Side-chain replacements in a minibinder against an HK97 gp10 family phage protein

The starting design was an 83-residue minibinder, modelled with one strand paired along a strand of its target and two helices resting on neighboring helices and loops. The target was an HK97 gp10 family phage protein from Hymenobacter.

Target sequence: MVSIKINNGQAASLIDKLNALRFGAKARVETVLDETALLVESTAKELTPVDTGRLRASIHADKPGPLQRTVGSDVEYAIWVELGARGRPGTGFLFRAFELNRPRFIEKLKEAIRFKLL

Starting design: MGIRARIRLSNDEKDKSDPYLHITIFANDPIEDDEEGQKATLMLKAIQLMDQLEASEKDKKERKKIQKELEEIAEKLLKIEQQ

In silico complex, binder last:
């Protein structure tokens, strides 16, 4: 079997190209993450049961660091509304909110980091 | 791990500032195996490795490890585009 490997000059050239593309791609990915987090937040609020207005108001998007976002709630009963409790089935308001926005997130992410190396 | 959400519970105490219920959205791995998805996965890894390389100026072993990973990514990307 013939192994295809690059030499030191090819590696350095390709890595330099990737580094040149790096900051633009990272900035576009950060934008996609911001947009997705806001969409998930909005969708999660829509999916929250009407009789849980305190929970609905508490749902927020946040940025703990680069290339990461969170959407959630610090209301103590949020976990039981999501997963369910005695006599009540879970709503999945947060999980469903992400799943509904996942296809758009993936497509936008691929657009943000689309490139040609050669 | 991948391009996915994780649901996490707080450490049972609100004064620790962790959300009681949240998802984390991050772009580590695409779930698609097509050419565009493979390139996106490799580029995201390269971005992270280059950030780590800048952050590890004093750790020669870590920098050598990261450089090797970048060379492997470059090789994979070249193979993808030449086909």
């Amino acid at each position: 079997m013939v192994s295809i490997k690059i030499n030191n000059g090819q590696a350095a050239s390709l890595i330099d190209k990737l580094n040149a593309l790096r900051f633009g791609a990272k900035a576009r990915v950060e934008t996609v993450l911001d947009e997705t987090a806001l969409l998930v937040e909005s969708t999660a609020k829509e999916l929250t049961p009407v009789d849980t207005g305190r929970l609905r108001a508490s749902i927020h998007a946040d940025k703990p660091g680069p290339l990461q976002r969170t959407v959630g709630s610090d209301v103590e009963y949020a976990i039981w509304v999501e997963l369910g409790a005695r006599g009540r089935p879970g709503t999945g308001f947060l999980f469903r909110a992400f799943e509904l926005n996942r296809p758009r997130f993936i497509e936008k992410l691929k657009e943000a980091i689309r490139f040609k190396l050669l | 791990m991948g391009i996915r959400a994780r649901i996490r519970l707080s450490n049972d105490e609100k004064d620790k500032s962790d959300p009681y219920l949240h998802i984390t959205i991050f772009a580590n791995d695409p779930i698609e195996d097509d050419e565009e998805g493979q390139k996106a996965t490799l580029m995201l890894k390269a971005i992270q490795l280059m950030d780590q390389l800048e952050a590890s100026e004093k750790d020669k072993k870590e920098r050598k490890k990261i450089q090797k990973e970048l060379e492997e990514i470059a090789e994979k990307l070249l193979k993808i585009e030449q086909q």

Binder Leu21, Ile23 and Ile25 formed backbone hydrogen bonds with target Ser73, Val71 and Arg69. The binder's first helix combined hydrophobic packing with salt bridges, while its second touched both ends of the target chain. All structures and binding outcomes here were computed, not measured. Each trial made its replacements in the running best binder, initially the starting design.

Trial 1 combined Ile3Val, Ile23Thr, Leu44Met and Asp51Ser. Ile3 had touched target Phe105, Ile106 and Leu109, Ile23 target Leu94 and Phe98, and Leu44 target Ile113, while Asp51 paired with target Arg22 and Lys26. With these installed, the design was predicted to be a far inferior binder. It could not be placed reliably, so lost hydrophobic packing and charge pairing were only possible causes.

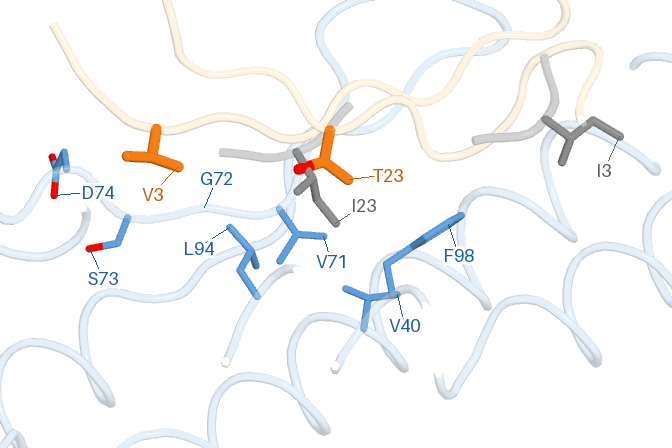
Ile3Val and Ile23Thr laid onto the earlier pose near target Val71, Leu94 and Phe98, with old side chains gray, new ones orange and target residues blue. The close-ups each come from a single predicted structure, whose polar contacts are dashed; the description keeps to bonds found in a majority of the models.

Trial 2 introduced Arg4Ile, Leu21Trp, His22Asn and Lys39Trp. Binder Leu21 had nestled among target residues including Ile79, Phe93 and Leu94, and Lys39 had hydrogen-bonded to the target Phe115 backbone; the other two offered little contact. Predicted affinity was compromised. Trp21 missed target Phe93, and Trp39 exchanged the hydrogen bond for packing against target Ile113 and Leu117, suggesting that bulk substituted poorly for fit.

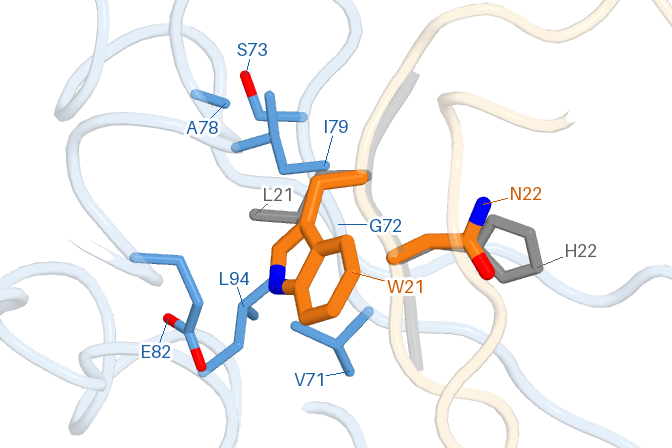
Leu21Trp and His22Asn beside target Ser73, Ile79, Glu82 and Leu94.

Trial 3 made Leu70Met and Leu77Val. Leu70 had rested on target Ile15, and Leu77 on target Leu18, Phe115 and Leu117. The computed affinity fell. Met70 kept its partner and added target Ile4, but Val77 touched only target Leu14, probably being too short to span the original patch.

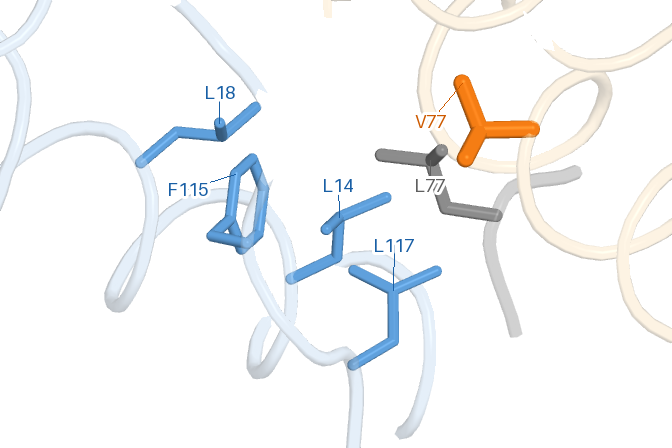
Leu77Val among target Leu14, Leu18, Phe115 and Leu117.

Trial 4 paired Ala5Leu with Lys39Asn, where the old residues met target Phe98 and Phe115, respectively. Against the running best, the prediction was worse. Neither new residue held a steady contact. Leucine may have been awkward in alanine's space, and asparagine too short to reach the target backbone.

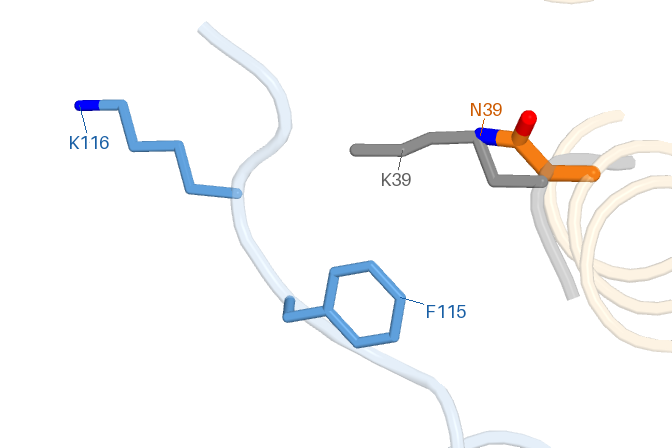
Lys39Asn near target Phe115 and Lys116.

Trial 5 tried Ile3Tyr, Lys14His, Asp34Tyr and Glu75Ile. Ile3 had occupied the patch around target Ile106, Asp34 had paired with target Lys110, and Glu75 had touched target Lys5 and Ile6; Lys14 lacked a regular partner. The set appeared to impair modelled binding. Tyr3 moved to target Phe98, Glu99 and Arg102, and the others made no lasting contact. The vacated patch and broken salt bridge could both have contributed.

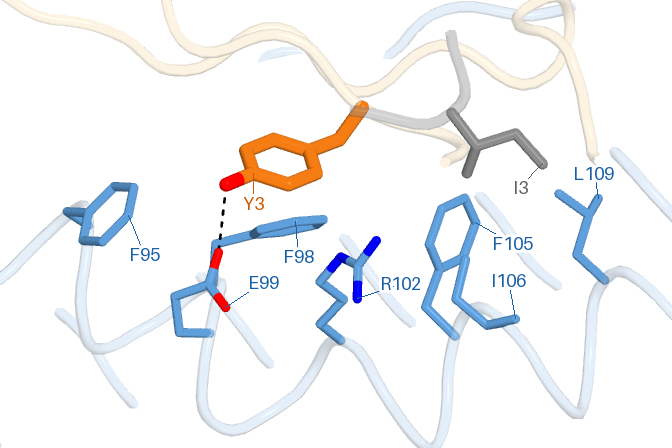
Ile3Tyr with target Phe98, Glu99, Arg102 and Ile106.

Trial 6 combined Glu32Val, Met50Leu, Glu54Asp and Glu75Lys. Glu32 had paired with target Lys110 and Glu54 with target Arg22; Met50 lay against target Leu18, Asn19 and Arg22, and Glu75 against target Lys5 and Ile6. The design was predicted to be a roughly equivalent binder and was not kept. Leu50 and Asp54 preserved their predecessors' partners, while positions 32 and 75 largely lost theirs, suggesting that those contacts were dispensable here.

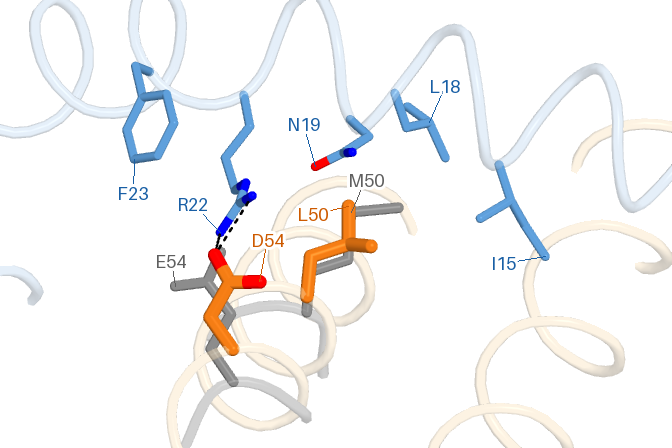
Met50Leu and Glu54Asp beside target Leu18, Asn19 and Arg22.

Trial 7 made Gln48Leu and Asp51Ile. Gln48 had only grazed target Leu67, whereas Asp51 formed salt bridges with target Arg22 and Lys26. Together the replacements compromised the expected affinity. The binder adopted a different pose, with Ile51 merely leaning on target Lys26. The negative charge had probably helped locate the helix.

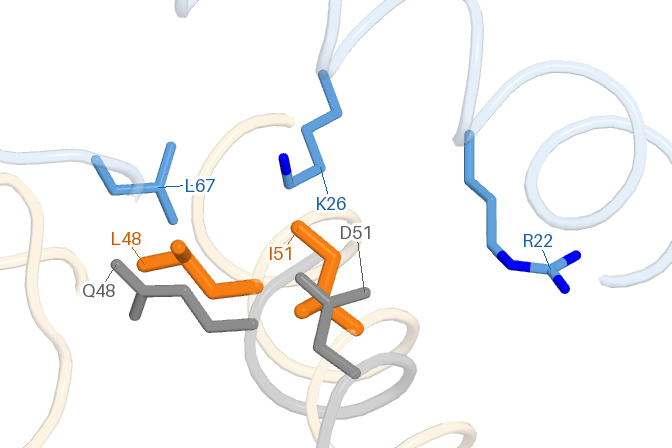
Asp51Ile and Gln48Leu with target Arg22, Lys26 and Leu67.

Trial 8 introduced Ala5Gln, Ile25Val, Lys39Leu and Leu78Ala. Ala5 and Ile25 had shared target Phe98, Lys39 had held target Phe115, and Leu78 had touched target Leu14 and Leu118. Predicted affinity dropped. Gln5 added target Phe95 and Val25 kept its contacts, but Leu39 disengaged and Ala78 met only target Gln10, making the helical replacements the likelier causes.

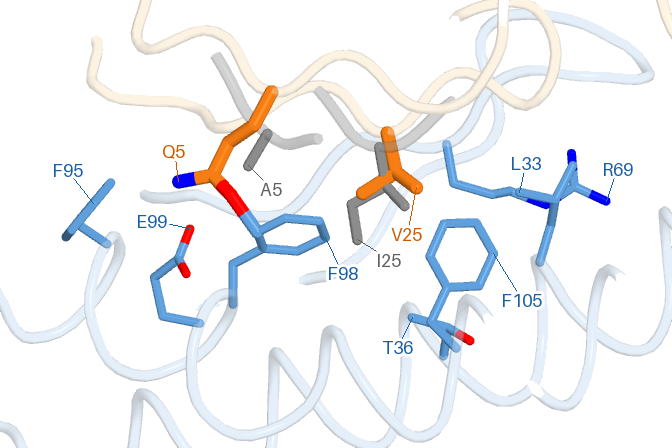
Ile25Val and Ala5Gln near target Arg69, Phe95, Phe98 and Phe105.

Trial 9 placed Ile3Arg and Leu77Lys at the hydrophobic patches around target Ile106 and Phe115, respectively. Computed binding was worse than for the running best. Arg3 found no stable partner, and Lys77 reached only target Leu14. Both patches presumably offered little compensation for burying a charge.

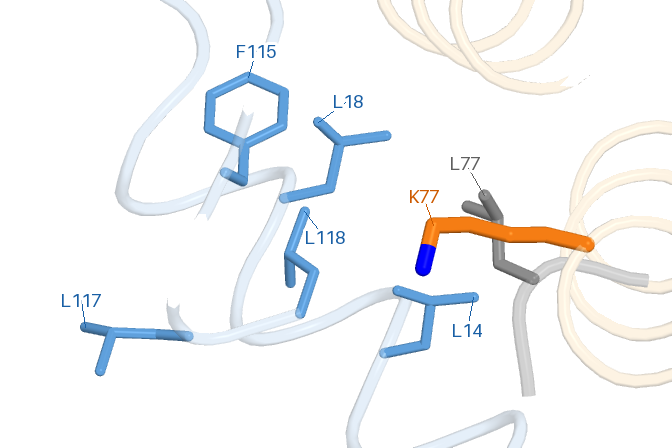
Leu77Lys among target Leu14, Leu18, Phe115 and Leu117.

Trial 10 made Ile7Val and Ile25Val. Ile7 had touched target Phe95, and Ile25 target Phe98 and Phe105. The pair appeared to have little effect on predicted binding and was not retained. Val7 lost its contact, and the strand slipped by two residues, pairing Val25 with target Leu67 instead of Arg69. The strand could apparently accept another register.

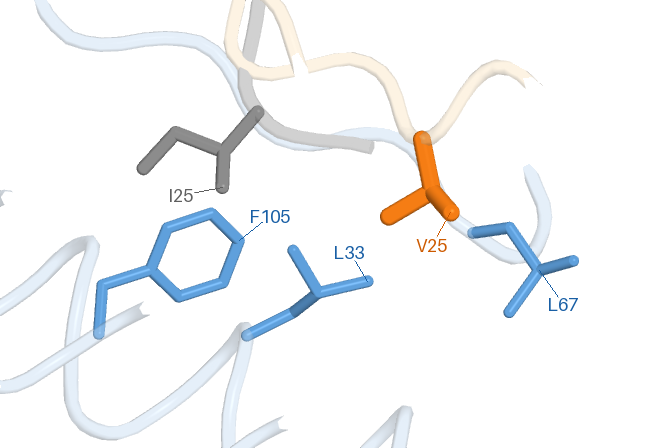
Ile25Val near target Leu33, Leu67 and Phe105, with the old binder laid onto the new pose.

Trial 11 combined Arg4Tyr and Met50Leu. Arg4 had no consistent partner, while Met50 lay against target Leu18, Asn19 and Arg22. With both installed, the design was predicted to be a superior binder and became the running best. Tyr4 likewise lacked a partner and Leu50 kept the same neighbors, so the contacts did not explain the gain, and neither replacement could be credited alone.

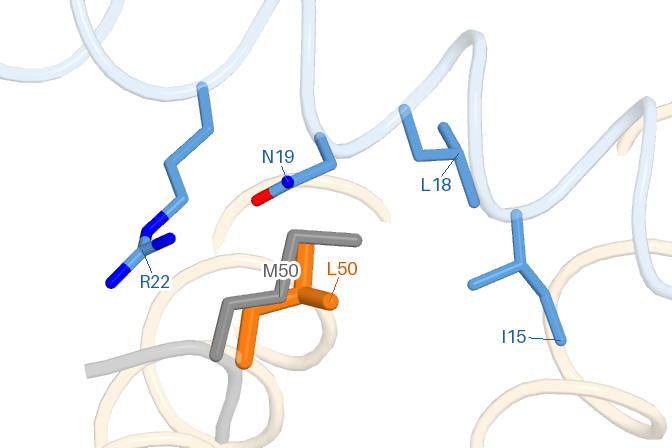
Met50Leu beside target Ile15, Leu18, Asn19 and Arg22.

Trial 12 introduced Asp34Arg and Glu36Leu, whose original acids paired with target Lys110 and Arg114, respectively. Predicted affinity was severely compromised, and no dependable pose emerged. Removing both acids and adding a positive charge plausibly turned attraction to this basic surface into repulsion.

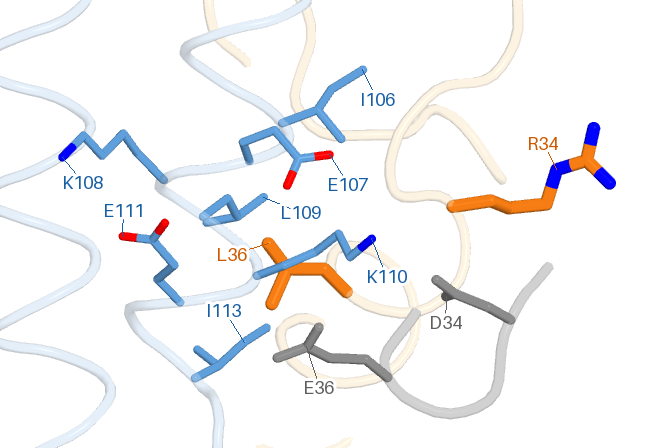
Glu36Leu and Asp34Arg laid onto the earlier pose near target Ile106, Lys110 and Ile113.

Trial 13 tried Leu9Arg, Met43Lys, Leu50Lys and Leu78Tyr. In the running best, Leu9 had no steady contact, Met43 touched target Leu18, Leu21 and Phe115, Leu50 also covered target Leu18, and Leu78 met target Leu118. The computed affinity fell sharply. Tyr78 kept its partner, but neither lysine covered target Leu18, and the salt bridges from binder Asp34 and Glu36 disappeared. Charging the helix's hydrophobic face was the likely problem.

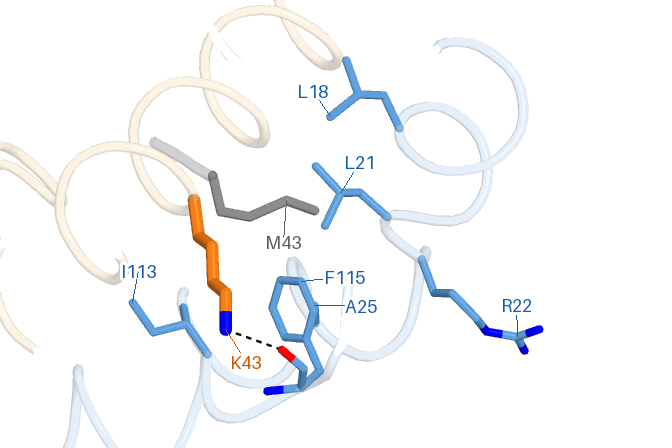
Met43Lys among target Leu18, Leu21, Ile113 and Phe115.

Trial 14 made Ala5Ser and Thr24Glu, at positions touching target Phe98 and Thr70, respectively. The prediction was about level with the running best, which stayed unchanged. Both contacts survived, suggesting that these sites tolerated added polarity.

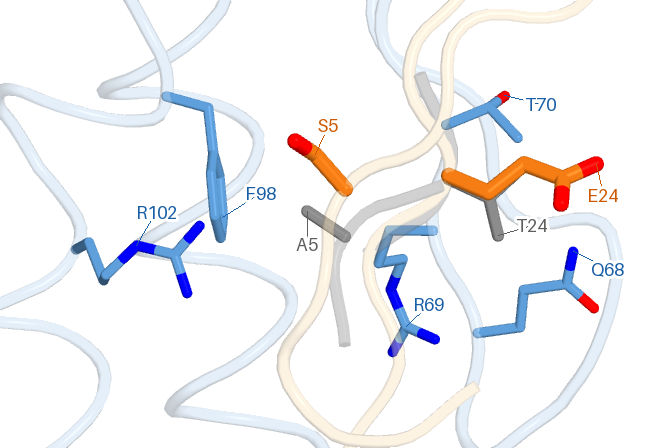
Ala5Ser and Thr24Glu near target Gln68, Thr70 and Phe98.

Trial 15 combined Leu9Phe, Phe26Tyr, Leu70Gln and Ala74Gly. Leu9 had lacked a steady partner, while the others touched target Gln68, Ile15 and Leu14, respectively. The set appeared to weaken modelled binding. Phe9 gained target Ile79 and Leu83 and Tyr26 kept its contact, but Gln70 and Gly74 scarcely reached the target, and the pose shifted. Lost hydrophobic surface and glycine's flexibility may have loosened the second helix.

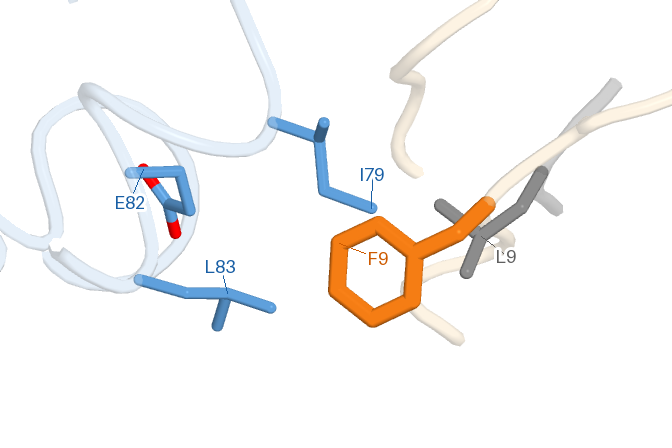
Leu9Phe beside target Ile79, Glu82 and Leu83.

Trial 16 introduced Ile25Met, Ala27Val, Glu36Met and Leu70Met. Ile25 had contacted target Val40, Phe98 and Phe105, Ala27 had brushed target Leu67, Glu36 had paired with target Arg114, and Leu70 had touched target Ile15. The result was predicted to be an inferior binder. Val27 gained target Leu33 and Met70 kept its partner, but Met25 left target Val40 and Phe105, and Met36 could form no salt bridge. Either loss might have mattered.

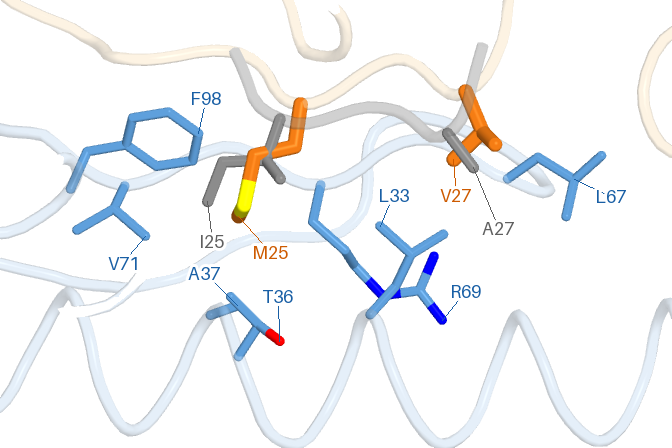
Ile25Met and Ala27Val with target Leu33, Ala37, Arg69 and Phe98.

Trial 17 paired Leu50Ile with Glu75Phe. Leu50 had rested around target Leu18, while Glu75 lay along target Ile4, Lys5 and Ile6, hydrogen-bonding to the Ile6 backbone. The pair gave a reduced predicted affinity. Ile50 kept the same neighbors, and Phe75 touched target Ile6 and Ala11 without the hydrogen bond. Because trial 6 had tolerated losing Glu75, aromatic bulk or isoleucine's weaker helix preference may have mattered more than that bond.

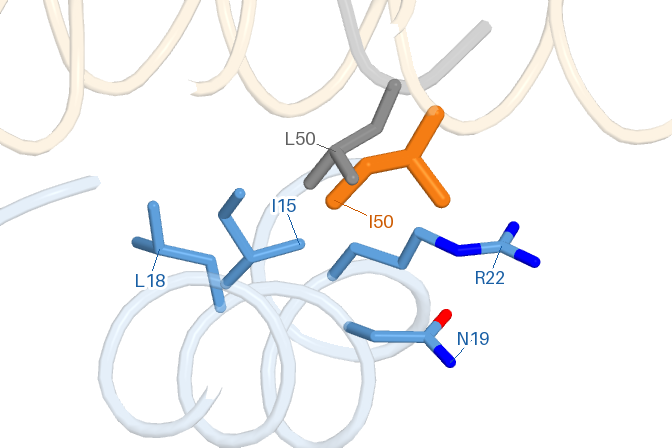
Leu50Ile beside target Ile15, Leu18, Asn19 and Arg22.

Trial 18 combined Pro30Asn, Glu36Asp, Glu54Asp and Leu77Ile. Pro30 had no regular partner, the glutamates paired with target Arg114 and Arg22, and Leu77 touched target Leu18, Phe115 and Leu117. Predicted affinity rose, and all four were carried forward. Both aspartates preserved the salt bridges, Ile77 retained target Phe115 and Leu117, and the binder Ile3 backbone regained a hydrogen bond to target Arg102. These modest changes singled out no cause.

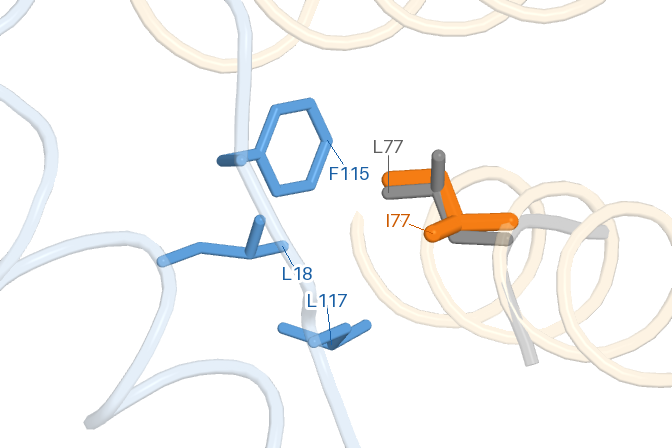
Leu77Ile among target Leu18, Phe115 and Leu117.

The overall best design carried Arg4Tyr, Pro30Asn, Glu36Asp, Met50Leu, Glu54Asp and Leu77Ile. It was predicted to bind far better than the starting design, with a confidently modelled interface.

Final design: MGIYARIRLSNDEKDKSDPYLHITIFANDNIEDDEDGQKATLMLKAIQLLDQLDASEKDKKERKKIQKELEEIAEKILKIEQQ

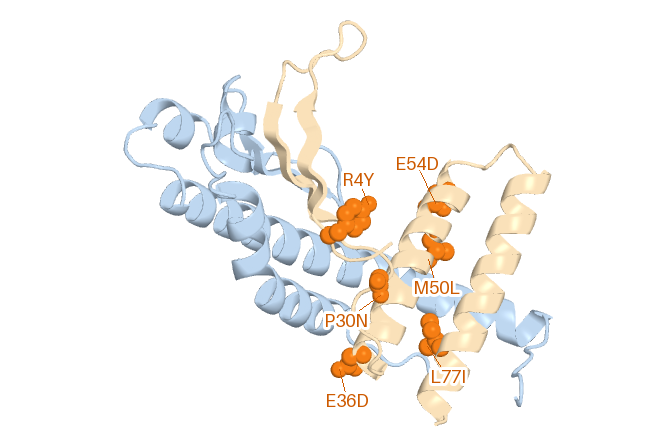
The final complex, with the target pale blue, the binder pale orange and side chains differing from the start shown as orange spheres.

For this target, the predictions favored a paired binder strand with aliphatic side chains at positions 21, 23 and 25, supported by isoleucine at 3. On the helices they favored methionine at 43, leucine at 50, 70 and 78, and leucine or isoleucine at 77 to reach target Phe115 and Leu117. Around this hydrophobic surface they favored acids at 34 and 36 facing target Lys110 and Arg114, acids at 51 and 54 facing target Arg22, and lysine at 39 for the target Phe115 backbone. They disfavored designs that put positive charges at 3, 43, 50 or 77, shortened residue 77, replaced Lys39, or removed the acids at 34, 36 or 51. Because every trial changed several residues, each positional preference remained an inference.